# Side-chain changes in a nanobody against a response regulatory domain-containing protein

The target was a response regulatory domain-containing protein, possibly a single domain of it.

Target sequence: MSSSIEHKTKRLLVVDDEYFNFEMLKAALASKFDVSYADSGQSCLASAIASPPDIILLDVCMPGLDGYDTCRMLKHTPETKNIPVVMVSGLESPSEKQAGFDAGCNAYVVKPFSVGALLEEINTVF

Starting nanobody, numbered sequentially: EVQLLESGGGEVQPGGSLRLSCAASGFTFRPYFQSWYRQAPGKQREWVSHIYDDGVTGYAESVKGRFTISRDNAKNTLYLQMSSLRAEDTAVYYCARLYKIGGTARWVWGQGTLVTVKP

Co-folded model of the target and the binder:
Amino acid sequence: MSSSIEHKTKRLLVVDDEYFNFEMLKAALASKFDVSYADSGQSCLASAIASPPDIILLDVCMPGLDGYDTCRMLKHTPETKNIPVVMVSGLESPSEKQAGFDAGCNAYVVKPFSVGALLEEINTVF
Amino acid sequence: EVQLLESGGGEVQPGGSLRLSCAASGFTFRPYFQSWYRQAPGKQREWVSHIYDDGVTGYAESVKGRFTISRDNAKNTLYLQMSSLRAEDTAVYYCARLYKIGGTARWVWGQGTLVTVKP
């Protein structure tokens, strides 16, 4: 496949420890994005360094390395620091949202969300 | 292939100190991250600290001010200086490195070293 295309589909990485959440997001987003999946913060870092996506949707509440720490590490890695990160979380307090922005996320979307609201937030970070 | 070997674990009293080491051997590339994780009995493995390729450090909130990560790149060795140890720090401690190899990137893990802080 040619890789010199000026209008290639943007690549979006979904990071969520629950596969069902990925399937829902892929169904909602696949018409506009080439959607891939990482099931942990650790696999997110490995995937994003190996094949940098154009945007990351990052779940906050993950076991082991959580979304806040994952985002901090992405933003300190030369290959990934400029990739927009949209956090997705059920945590909705002002302090929990601020923790996301302090970790370097570019937008924060509270669960549950509509596909339209999610796409609107995604578009704000391009 | 890279092999990571932790050492320096043992038993300590509360308030005590230990220094962990992680030596890398075999053919190695420059890692993106050098990290410490820990796993207490019956719990999920959790991140403790990392040092970036540029030398900047990060710490989990539970260990800030008590643990210090450092490295010696010439010896290919990662360190964790632990002080003011508490019972909740009891765990098997693992070092880990993230490498890019060909078109993939992989975490390489050590076998772990046990730290026991007596109640």

All structures and outcomes described here were computed, and none was measured.

## Lys100Val + Trp107Tyr

In the binder's CDR3, Lys100 lay against target Ile49, while Trp107 touched target Gln42 and Leu45 and hydrogen-bonded to the Gln42 backbone. Changing them to valine and tyrosine was predicted to destabilize the complex severely. No reliable binding mode emerged, perhaps because tyrosine could not reproduce the indole's hydrogen bond and broad surface.

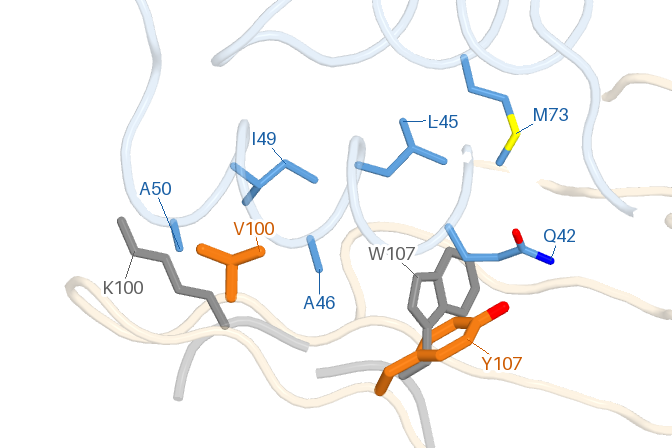
Trp107Tyr and Lys100Val laid onto the earlier pose, with old side chains gray, new ones orange, and target residues, including Gln42, Leu45 and Ile49, blue. Only one of the repeated predictions is pictured each time, with dashes for its possible hydrogen bonds; the text counts only contacts that most of the models share.

## Tyr52Leu + Trp107Ile

Aliphatic residues replaced the binder's Trp107 and its CDR2 Tyr52, which had rested on target Met73 and His76. This variant was predicted to bind far worse than the starting design. It had no convincing placement, suggesting that hydrophobicity alone could not replace the two aromatic side chains.

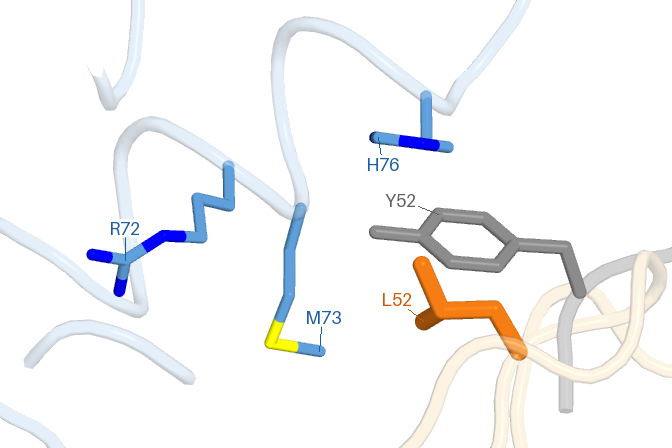
Tyr52Leu beside target Arg72, Met73 and His76.

## Tyr32Lys + Trp107Thr

The binder's CDR1 Tyr32 touched target Ile49, Thr77 and Glu79, hydrogen-bonding to the last. Lysine there, with threonine for Trp107, was predicted to be highly damaging. Lysine might have paired with Glu79, but no dependable complex formed, possibly because too much packing surface was gone.

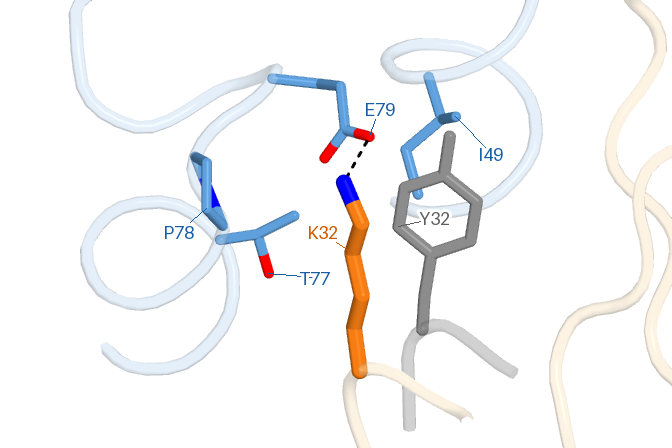
Tyr32Lys near target Ile49, Thr77, Pro78 and Glu79.

## Tyr52Lys + Leu98Ile

Binder Tyr52 became lysine, and Leu98, which met target Leu45 and Ala46 from CDR3, became isoleucine. By the model, this variant was far less likely to bind. Its position was unresolved, and either a charge beside target Met73 or altered branching against the helix could have been responsible.

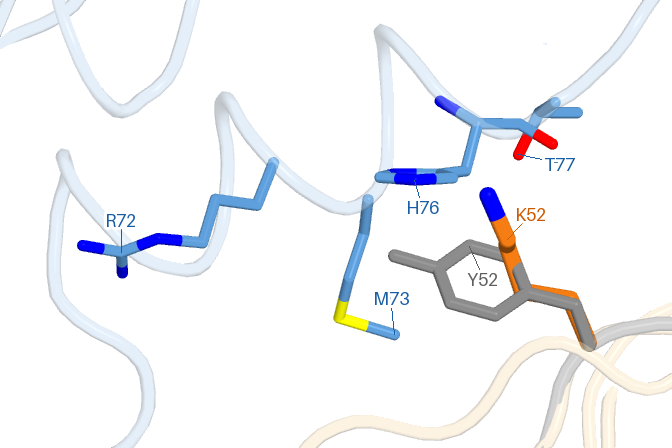
Tyr52Lys laid onto the earlier pose, near target Arg72, Met73, His76 and Thr77.

## Phe33Leu + Tyr52Leu

Leucines replaced binder Phe33, a CDR1 residue touching target Leu45 and Met73, and Tyr52, which also touched Met73. The pair was predicted to be strongly destabilizing. Removing both rings around that methionine may explain why no clear binding mode remained. The starting design was still the best so far.

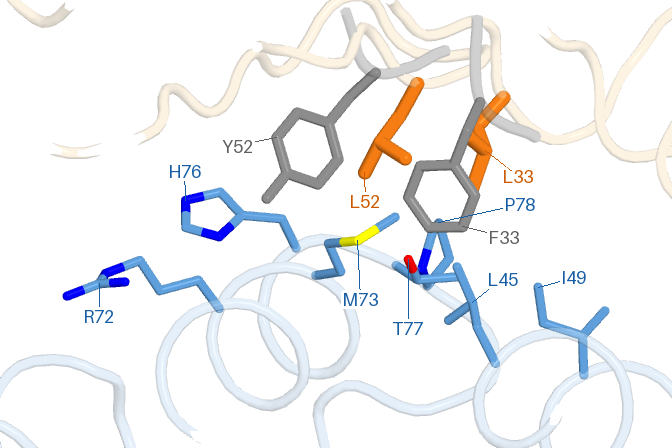
Tyr52Leu and Phe33Leu among target residues including Leu45, Met73 and His76.

## Gly103Phe + Ala105Val

In the binder's CDR3, Gly103 grazed target Ala50, and Ala105 sat on target Ala46. Enlarging both was predicted to stabilize the complex, and this became the best design so far. Val105 reached target Ala46, Ile49 and Ala50, whereas Phe103 made no lasting contact. Fuller coverage of this nonpolar helix face was a plausible reason, although neither change was tested alone.

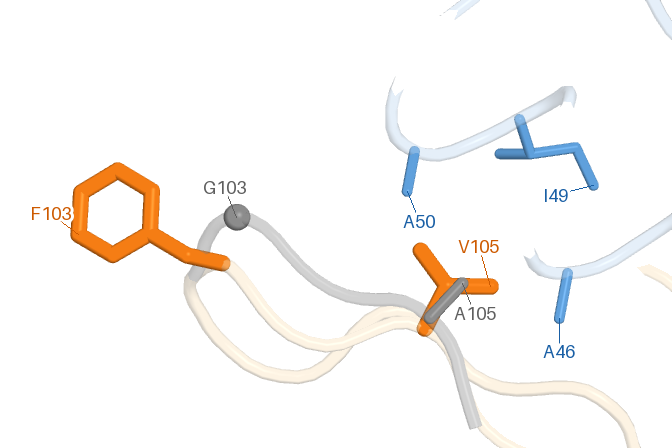
Ala105Val and Gly103Phe with target Ala46, Ile49 and Ala50.

## Tyr52Arg + Val105Phe

Arginine replaced binder Tyr52 over target Met73 and His76, and phenylalanine replaced the new Val105 on the helix face. Predicted binding was far worse than for the best design so far. No trustworthy arrangement was found; the phenyl ring may have been too bulky, or arginine a poor substitute for tyrosine.

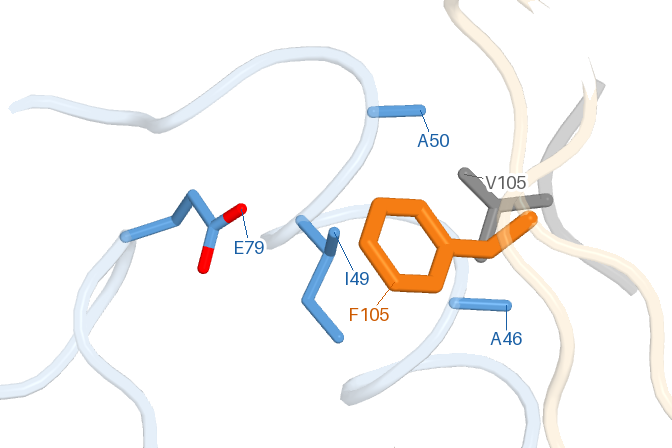
Val105Phe laid onto the earlier pose, with target Ala46, Ile49, Ala50 and Glu79.

## Tyr52His + Trp107Gln

Smaller polar residues replaced binder Tyr52, on target Met73 and His76, and binder Trp107, on target Gln42. The changes were predicted to be very damaging, leaving the nanobody without a definite placement. Both newcomers could form hydrogen bonds, so size and shape probably mattered as well.

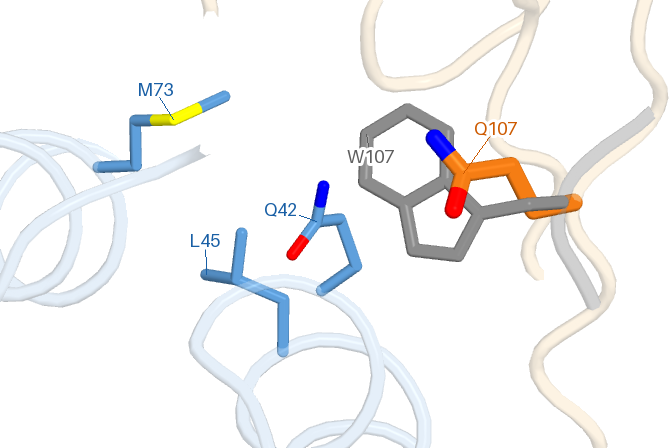
Trp107Gln laid onto the earlier pose, near target Gln42, Leu45 and Met73.

## Tyr32Met + Asp54Leu

This variant removed two of the binder's hydrogen-bonding groups: Tyr32, partnered with target Glu79, and CDR2 Asp54, which touched and bonded to target His76. The model made it much less likely to bind. The nanobody adopted a different pose, with Met32 against target Gln42 and Leu65 and a backbone hydrogen bond to Gln42, while Leu54 had no steady partner. The lost polar contacts may have helped set the original orientation.

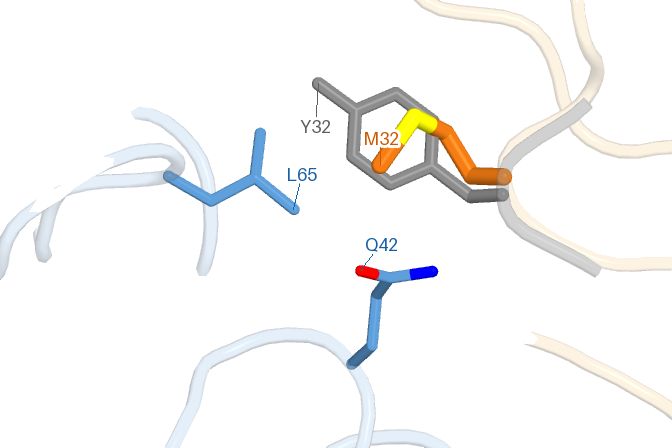
Tyr32Met with target Gln42 and Leu65, the old binder laid onto the new pose.

## Tyr32Arg + Ser35Glu

Charges were introduced in CDR1 at binder Tyr32, which spanned target Ile49, Thr77 and Glu79, and at Ser35, which had no persistent target contact. A large destabilization was predicted, with no reliable pose. Arginine may have fitted the tyrosine's site poorly, or glutamate may have disturbed the nanobody's own packing.

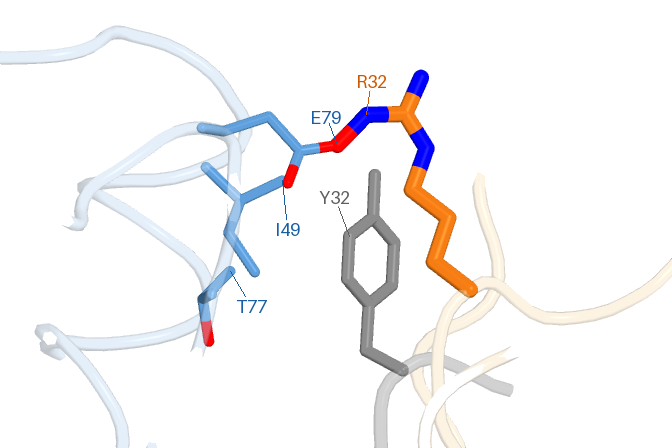
Tyr32Arg beside target Ile49, Thr77 and Glu79.

## Phe33His + Asp53Pro

Histidine replaced binder Phe33, on target Leu45 and Met73, and proline replaced CDR2 Asp53, which did not consistently touch the target. The combination was predicted to be advantageous and was carried forward. His33 touched target Leu45 and Thr77, while Pro53 had no steady contact. Binder framework Tyr37 gained a hydrogen bond to target Gln42, and binder Tyr32 lost its contact with Thr77. A polar ring may have suited the threonine's surroundings, or proline may have steadied the loop.

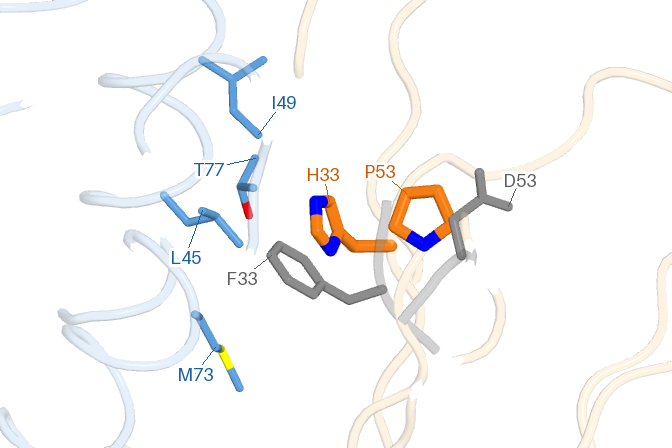
Phe33His and Asp53Pro with target Leu45, Ile49, Met73 and Thr77.

## Val105Tyr + Trp107Tyr

Tyrosines replaced binder Val105, on target Ala46, Ile49 and Ala50, and binder Trp107, on target Gln42. The variant was predicted to bind far worse than the best design so far. It could not be placed with confidence, perhaps through crowding at 105, loss of the indole at 107, or both.

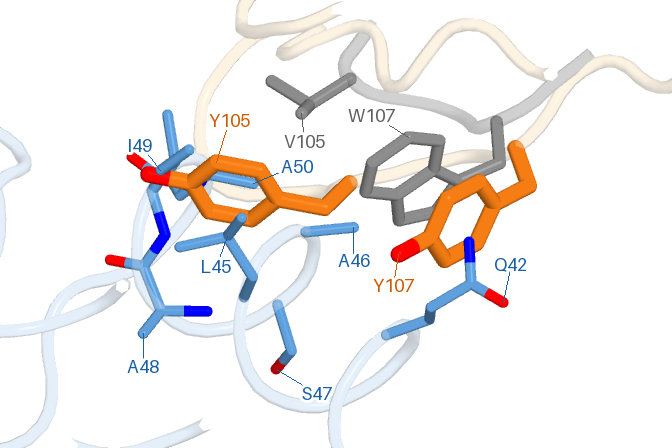
Val105Tyr and Trp107Tyr laid onto the earlier pose, along target Gln42 and Leu45 through Ala50.

## Tyr52Val + Val105Leu

Binder Tyr52, against target Met73 and His76, shrank to valine, while Val105 on the helix face grew to leucine. By the model, binding became far less likely, and no clear interface survived. Valine may have left a gap, and leucine may have exceeded the room beside the helix.

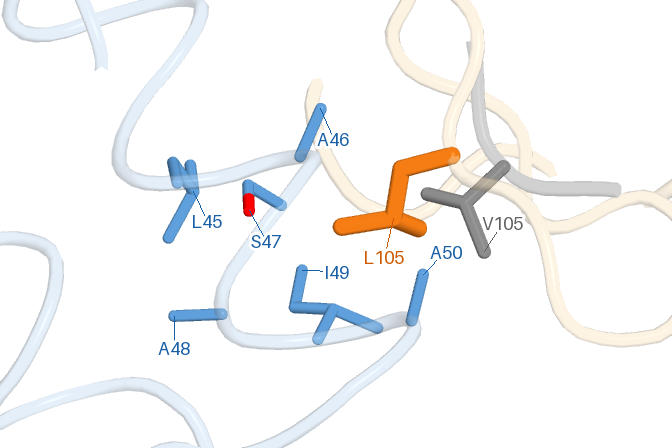
Val105Leu laid onto the earlier pose, beside target Leu45 through Ala50.

## Val56Glu + Phe103Gly

The binder's CDR2 Val56, which only brushed target His76, became glutamate, and Phe103, without a steady partner, reverted to glycine. These changes were predicted to stabilize the complex greatly, and both were kept. Glu56 rested against His76, while Gly103 made no lasting contact. Binder Tyr32, Pro53 and Asp54 gained packing against target Thr77, Pro78 and His76, respectively. An acidic side chain may have complemented the histidine, although restored CDR3 flexibility could also have helped.

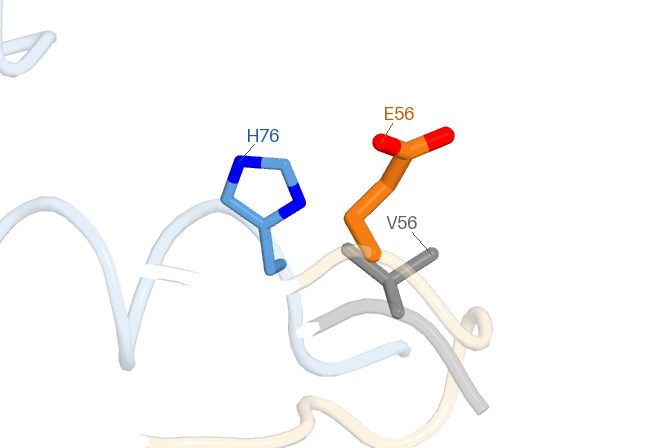
Val56Glu beside target His76.

## Asp54Ser + Lys100Arg

Serine replaced binder Asp54, hydrogen-bonded to target His76, and arginine replaced binder Lys100, which by now formed a salt bridge with target Glu79. The variant was predicted to bind worse and was not kept. Ser54 lost hold of the target, and Arg100 merely skimmed target Ile49 and Ala50. Binder His33 gained contact with target Met73, but binder Tyr32 lost its Thr77 contact and Glu79 hydrogen bond, and binder Pro53 left target Pro78. Keeping the positive charge apparently did not suffice to preserve this network.

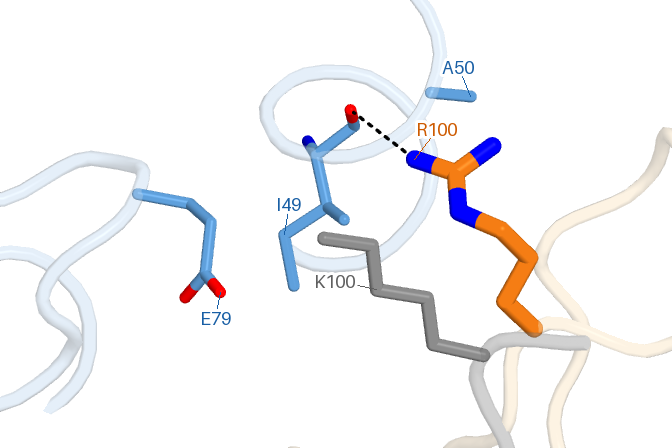
Lys100Arg near target Ile49, Ala50 and Glu79.

## His33Met + Asp54Leu

Binder His33 touched target Leu45 and hydrogen-bonded to Thr77, while binder Asp54 bonded to target His76. Making both nonpolar was predicted to be severely damaging. No credible pose remained, plausibly because neither replacement could maintain those hydrogen bonds.

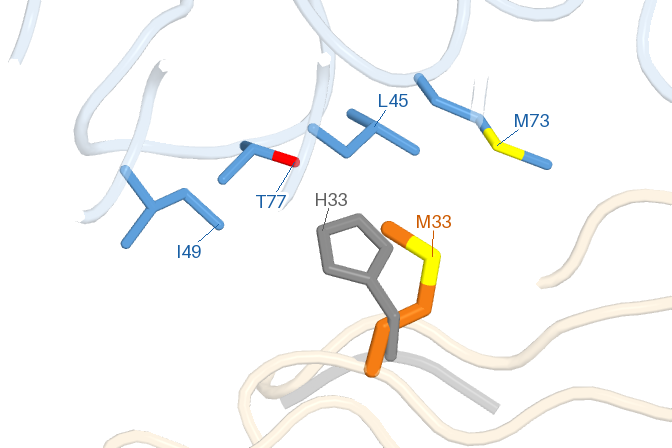
His33Met among target Leu45, Ile49, Met73 and Thr77.

## What the predictions favored

The best design overall carried Phe33His + Asp53Pro + Val56Glu + Ala105Val. It had a confidently modelled interface and was predicted to bind far better than the start.

Final sequence: EVQLLESGGGEVQPGGSLRLSCAASGFTFRPYHQSWYRQAPGKQREWVSHIYPDGETGYAESVKGRFTISRDNAKNTLYLQMSSLRAEDTAVYYCARLYKIGGTVRWVWGQGTLVTVKP

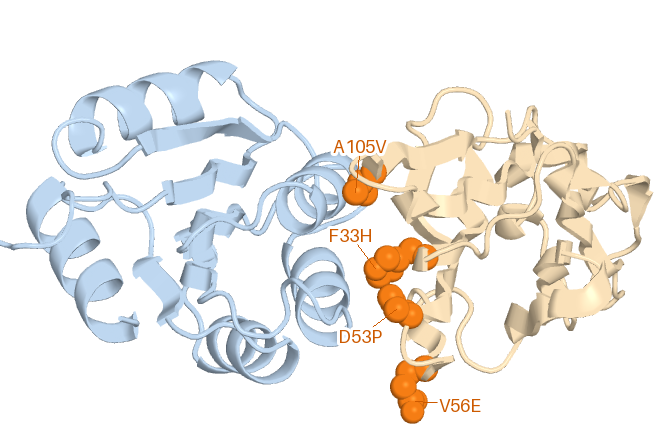
The final complex, with the target pale blue, the binder pale orange, and side chains differing from the start as orange spheres.

Along the target helix from Gln42 to Ala50, the predictions favored closely fitting nonpolar binder residues: Leu98, a compact valine at 105, and Trp107 with its hydrogen bond to the Gln42 backbone. Binder Tyr37 also bonded to Gln42. Nearby, framework Trp47 covered target Leu65, Asp69 and Met73 and made a backbone hydrogen bond with Gly64, while binder His50 and Tyr52 set rings against Met73.

Around target His76 to Glu79, they favored more polar partners. These were the binder's acidic Asp54 and Glu56 at His76, His33 at Thr77, and Tyr32 and Lys100 at Glu79, accompanied by binder Pro53 against target Pro78.

The predictions argued against replacing binder Tyr32, Tyr52, Asp54, Lys100 or Trp107, and against exceeding valine's size at 105. Because every change came paired with another, these preferences were patterns across variants rather than isolated effects.